# A minibinder on the strands of a cold-shock domain

The surface we set out to look at was a patch of β-strands, with aromatic side chains in the middle and charged ones around the rim. It belonged to a cold-shock domain (CSD) protein from Brucellaceae, and a 92-residue minibinder covered it with a four-stranded sheet.

Target: MPLGKLKAWRNGYGFIETETGSDMFVHITAFQLAGEEPEVGAVYSYKNGIFKDKIIATHLKRVDEHGDG

Starting binder: SLEATLLGRRLKALFQKKYREEIEEAYLNFGDDSIQISLILKKNDPELIKSITKVFKKNVKKSGMDRVLKASVDVEVVEGDTIVFLDIALSN

Predicted starting complex, target first:
């Protein structure tokens, strides 16, 4: 699964910087469904999804080099 | 593609410059067959959105990129923020 860093967060949405340097829109629901917290600077694995014909990030999972699970 | 990347970068820069006082931030994403620019507006202004739409469609047309199928504009309001999505669908 591709990795991206949460680059910006606002009220209810943000943008994940992809490995290719794109900025992918992400809605707070993606974090809520994953049980993850939006943290600017944190790295997440994700899948591309489509919502209302827009490319969005889905299936988020925090990737933490110090976390065990 | 390089052509799509350059068009996306050029359009993002255009909007950030032309609407410097009205746009909080702009973001650029590339899909397999698409270019998406997200504009975070400082306020929900219908006349501004109409202006952005006209400028976007005019500049996509002027680009001469022959694989462009459609240029569309969608507006979403998220927690009081107004986001304008500028989308270019590319043919295969």
């Amino acid at each position: 699964m591709p990795l991206g860093k949460l680059k910006a967060w606002r009220n209810g949405y943000g943008f994940i910087e992809t490995e290719t340097g794109s900025d992918m829109f992400v809605h707070i629901t993606a974090f809520q469904l994953a049980g993850e917290e939006p943290e600017v600077g944190a790295v997440y694995s994700y899948k591309n999804g489509i919502f209302k014909d827009k490319i969005i990030a889905t299936h988020l999972k925090r990737v933490d080099e110090h976390g065990d699970g | 593609s390089l052509e799509a990347t350059l068009l996306g970068r050029r359009l993002k820069a255009l909007f950030q410059k032309k609407y410097r006082e009205e746009i909080e931030e702009a973001y650029l994403n590339f899909g397999d067959d698409s270019i998406q620019i997200s504009l975070i507006l400082k306020k929900n202004d219908p006349e501004l959105i109409k202006s952005i739409t006209k400028v976007f469609k005019k500049n996509v047309k002027k680009s001469g990129m022959d694989r462009v199928l459609k240029a569309s504009v969608d507006v979403e309001v998220v927690e009081g923020d107004t986001i304008v999505f500028l989308d270019i669908a590319l043919s295969n």

Every structure and binding effect here was predicted by computer, not measured. Each variant was built from, and compared with, the baseline, meaning the best design up to that point.

## D87→I

With D87→I, computed binding went up. On the binder's fourth strand, aspartate had found no lasting partner, whereas isoleucine rested against the target's D53 and K54. A hydrocarbon probably suited their side-chain carbons without bringing a second negative charge near D53. This variant became the baseline.

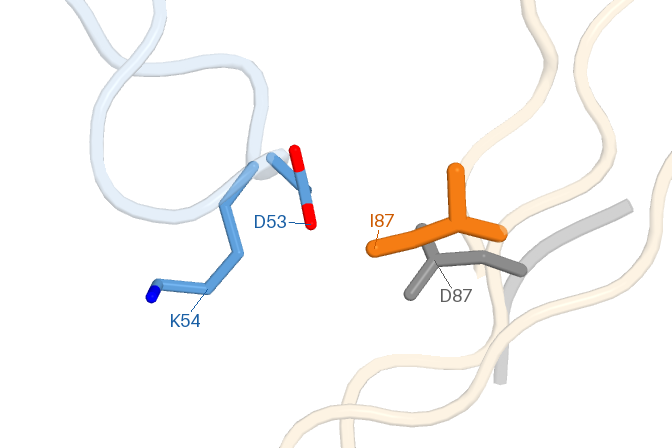
D87→I beside target D53 and K54, with the old side chain gray, the new one orange and the target's residues blue. Each close-up shows one of several predicted models, with close polar atoms joined by dashes; only those that persist from model to model count as bonds in the text.

## L28→Y/E79→I/D81→L

L28→Y/E79→I/D81→L ranked far worse. Position 28 kept its backbone pairing with target D23, but I79 let go of target N11, L81 lost the hydrogen bond to target Y13, and the binder shifted. Removing polar partners was a plausible cause, although no single substitution could be blamed.

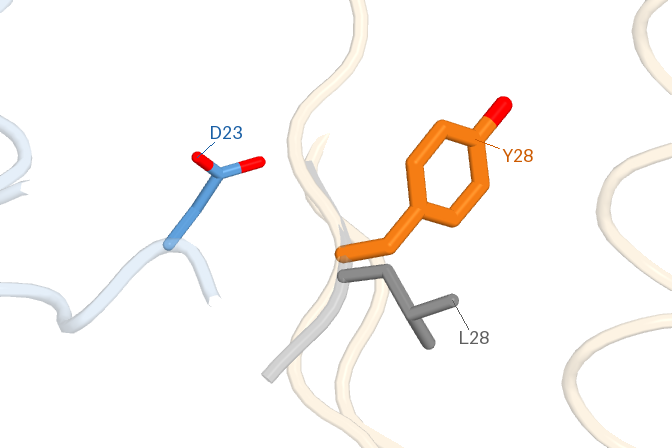
L28→Y beside target D23.

## F85→M

F85→M was expected to hurt. On the fourth strand, methionine reached the same target residues as phenylalanine, F25 and K54, but binder Q36 and E76 no longer lay against that lysine. A flat, rigid ring may have organized this patch better than a flexible chain.

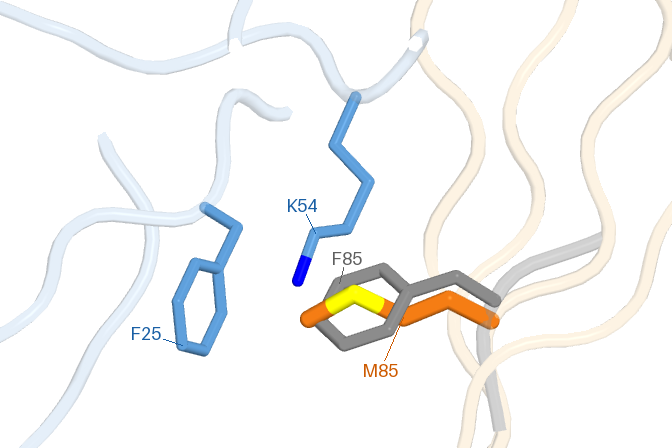
F85→M with target F25 and K54.

## F85→R

The modelled interaction got much weaker with F85→R. Arginine gave up target F25 and placed a positive charge near target K54. Repulsion probably compounded the loss of the aromatic contact.

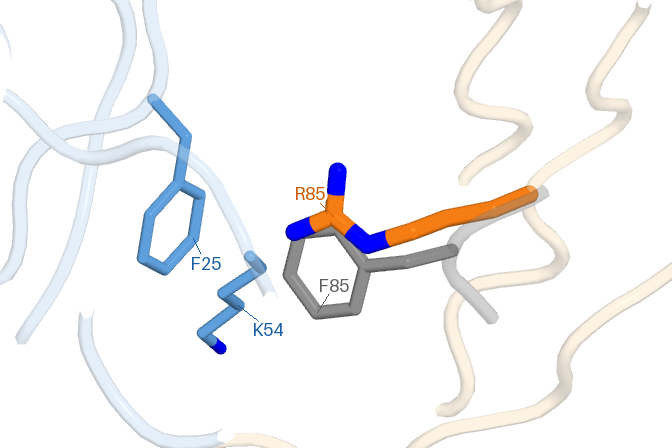
F85→R with target F25 and K54.

## V78→F

V78→F lowered computed binding. On the third strand, valine had touched target G12, Y13 and H27. Phenylalanine traded G12 for target F25, which binder I83 then lost, suggesting that the large ring crowded its neighbour.

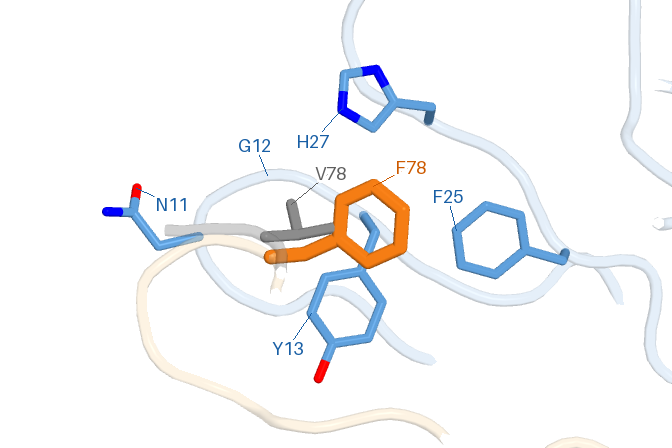
V78→F among target G12, Y13, F25 and H27.

## E79→N/I83→L/F85→Y

The E79→N/I83→L/F85→Y variant was expected to be a weaker binder. N79 added a hydrogen bond to the backbone of target N11, and L83 kept isoleucine's partners, but Y85 lost target F25. Its hydroxyl may have suited that nonpolar spot poorly, though this substitution was never tried alone.

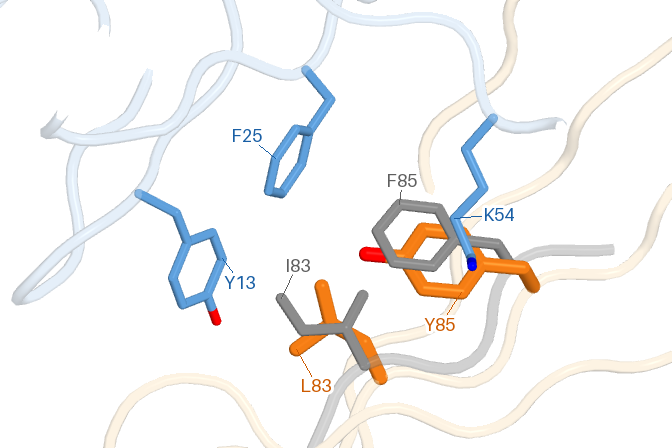
I83→L/F85→Y facing target Y13, F25 and K54.

## L7→F/L14→V/I87→D

Computed binding fell sharply with L7→F/L14→V/I87→D. The restored aspartate only grazed target D53, K54 and I55, undoing the earlier gain. Positions 7 and 14, in the first helix, had no lasting target contact before or after, so any contribution from them was presumably through the binder's fold.

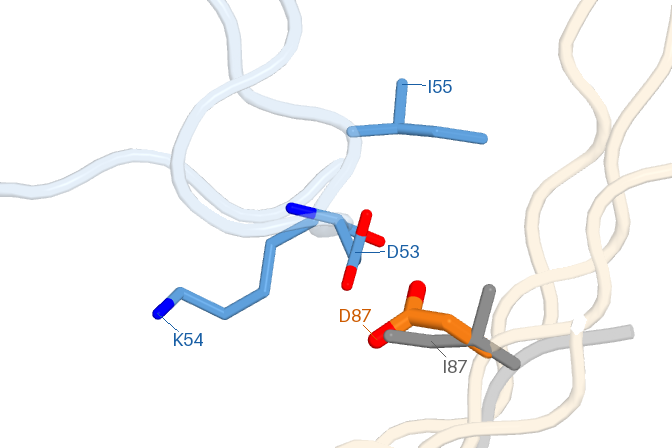
I87→D near target D53, K54 and I55.

## I83→Y

I83→Y ranked worse. This fourth-strand isoleucine had lain against target Y13 and F25. Tyrosine exchanged F25 for target F15 and hydrogen-bonded to the backbone of target R10, while binder I40 lost F15. The new bond apparently did not repay the rearranged packing.

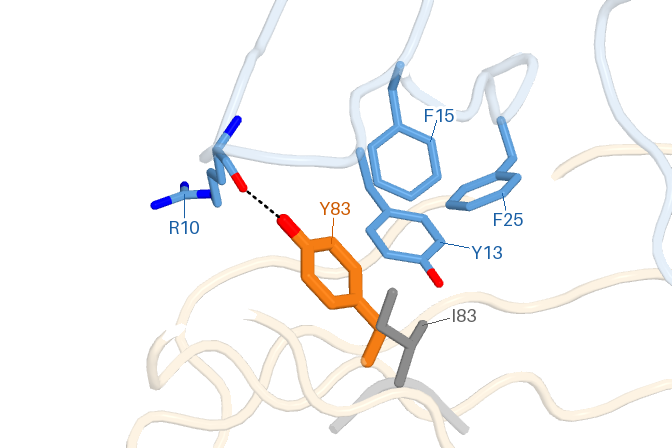
I83→Y among target R10, Y13, F15 and F25.

## Q36→V

Q36→V was expected to hurt considerably. From the second strand, glutamine had stretched along target K54 and I55 and hydrogen-bonded to the latter's backbone. Valine, shorter and nonpolar, kept none of this, so both reach and the amide probably mattered.

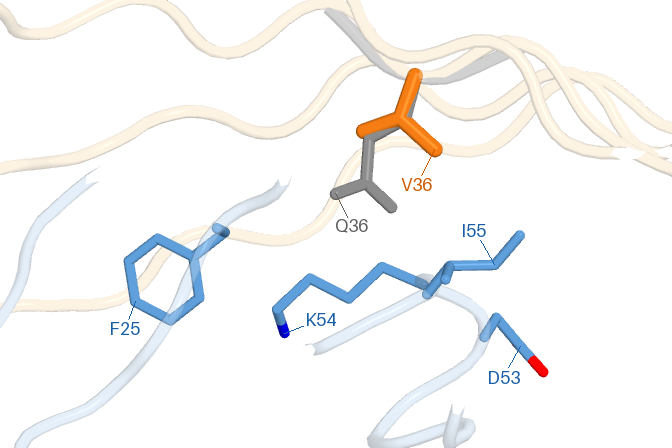
Q36→V opposite target F25, D53, K54 and I55.

## S34→P/D81→E/I83→Q

S34→P/D81→E/I83→Q weakened the modelled interaction. Position 34 stayed at the fringe, and E81 kept the hydrogen bond to target Y13 while forming a salt bridge with target R10. Q83, however, lost target F25. A polar amide among aromatic rings was one possible cost, and proline in a strand another.

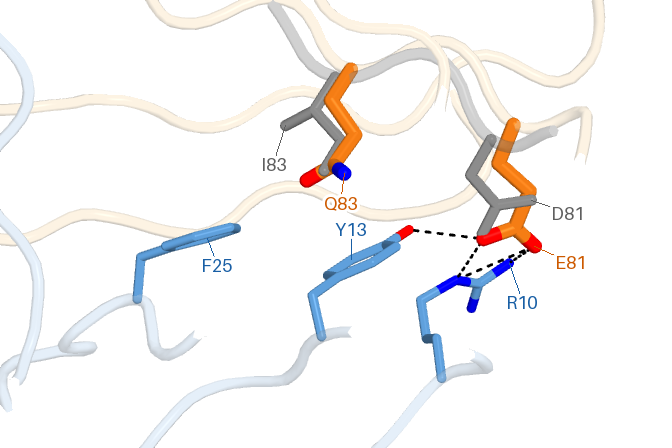
D81→E/I83→Q with target R10, Y13 and F25.

## E79→D

E79→D ranked better and joined I87 in the baseline. Both acids sat in a binder loop against target N11, and elsewhere binder F30 lost its backbone hydrogen bond to target S22. The contacts did not explain the gain.

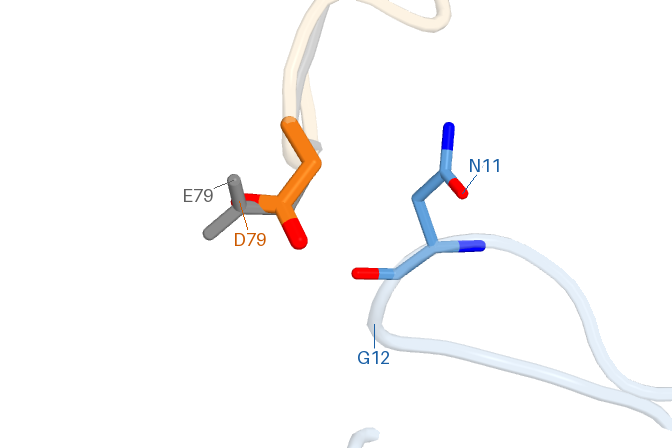
E79→D beside target N11 and G12.

## Y27→R/N29→S/S38→A

With Y27→R/N29→S/S38→A, computed binding dropped steeply. On the first strand, R27 gained a salt bridge to target D23, while S29 bonded to that residue's backbone but lost target M24. A38 still touched target F15. Farther away, binder V78 lost target G12 and H27, and binder I83 lost target F25, so the new polar contacts may have come at the expense of packing.

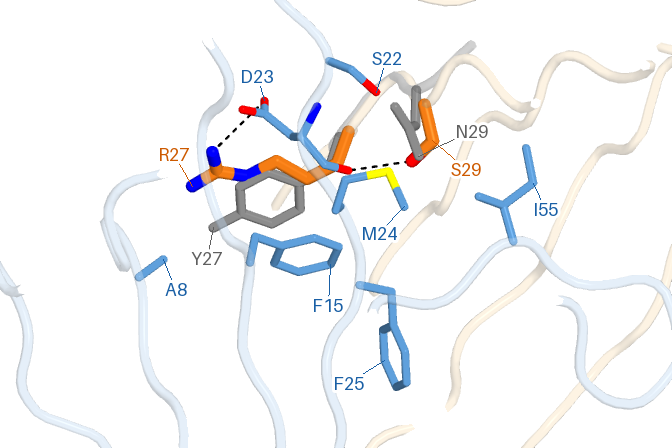
Y27→R/N29→S near target F15, D23, M24 and I55.

## G31→Q

G31→Q left the ranking essentially unchanged. Where the first-strand glycine had only brushed target I55, glutamine settled against it and hydrogen-bonded to target N48. Binder I87 lost target D53, however, and binder D74 came close to that like charge. Gains and losses perhaps cancelled, and the baseline kept glycine.

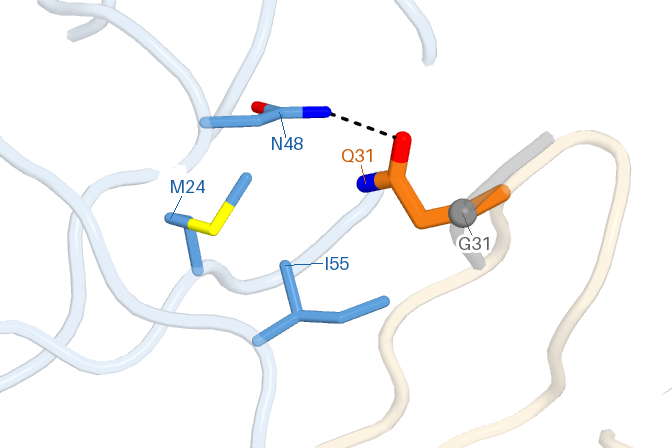
G31→Q with target M24, N48 and I55.

## D81→G

The D81→G variant was expected to be a much weaker binder. On the fourth strand, aspartate had made a salt bridge with target R10 and a hydrogen bond to target Y13. Glycine offered neither, and its flexibility may also have loosened the strand.

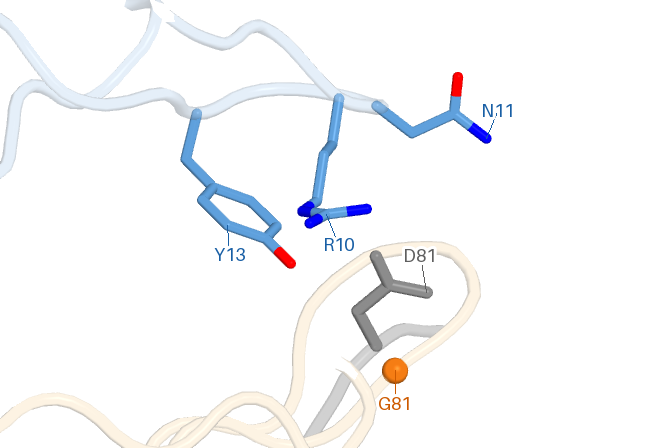
D81→G near target R10, N11 and Y13.

## E24→Q/D79→R/F85→L

E24→Q/D79→R/F85→L ranked far below the baseline. Q24 gained a hydrogen bond to target R10, and R79 touched target G12 as well as N11. Yet L85 and binder I83 both lost target F25. That echoed other replacements of F85, though the two charge changes could also have contributed.

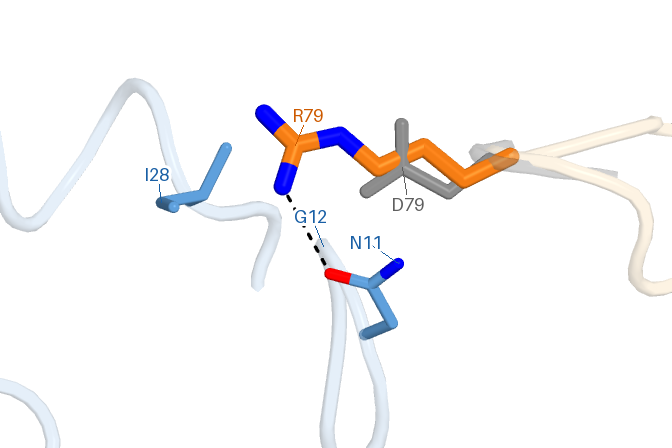
D79→R beside target N11, G12 and I28.

## F30→V/V78→I/D79→G

The modelled interaction got stronger with F30→V/V78→I/D79→G, and all three were kept. V30 regained the backbone hydrogen bond to target S22, while G79 only skimmed target N11. I78 reached target F25 as binder I83 lost it, but unlike phenylalanine it also held on to target G12. That modest extra bulk may have helped, though the credit could not be divided.

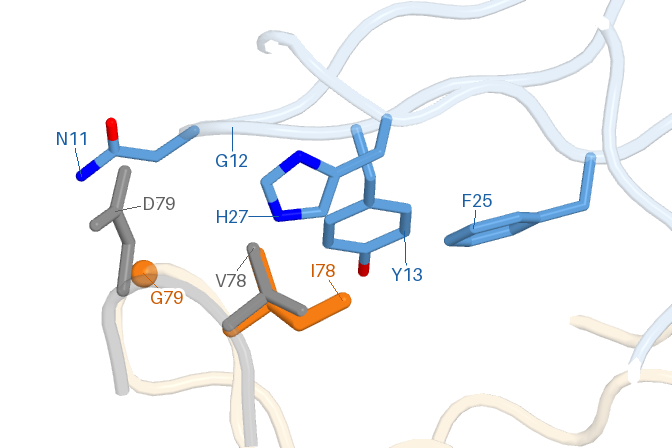
V78→I/D79→G among target N11, G12, Y13, F25 and H27.

## What this target wanted from a binder

The best design overall carried F30→V/V78→I/E79→G/D87→I. It ranked far better than the start, and its interface was predicted with confidence.

Final binder: SLEATLLGRRLKALFQKKYREEIEEAYLNVGDDSIQISLILKKNDPELIKSITKVFKKNVKKSGMDRVLKASVDVEVIGGDTIVFLIIALSN

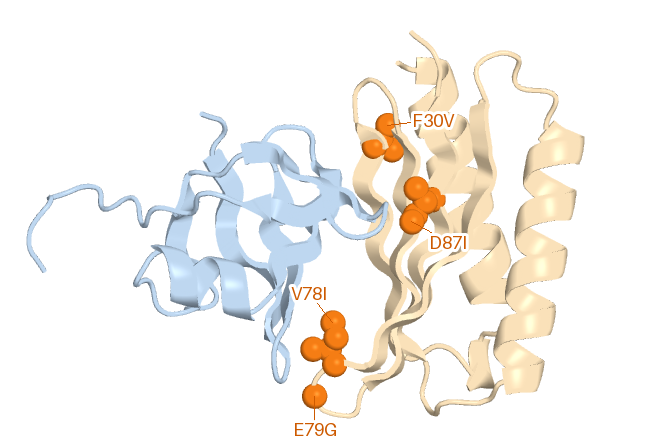
The final complex, with the target pale blue, the binder pale orange and side chains that differ from the start as orange spheres.

The predictions favored a closely fitted nonpolar centre over the target's Y13 and F25: phenylalanine at binder position 85, isoleucine at 83, and valine or isoleucine at 78. Beside the target's D53 and K54, they preferred isoleucine to aspartate at 87.

Around that centre, they favored specific polar partners, with binder D81 meeting target R10 and Y13, and binder Q36 reaching the backbone of target I55. The final model also paired the backbones of binder L28 and target D23, and set binder D74 and E76 against target K54. Loop position 79 accepted a short side chain or none.

The things to avoid, by these predictions, were replacing F85, especially with a positive charge, putting large rings at 78 or 83, and stripping the polar groups from 36 or 81. An added hydrogen bond or salt bridge was no assurance of better computed binding when the central packing suffered.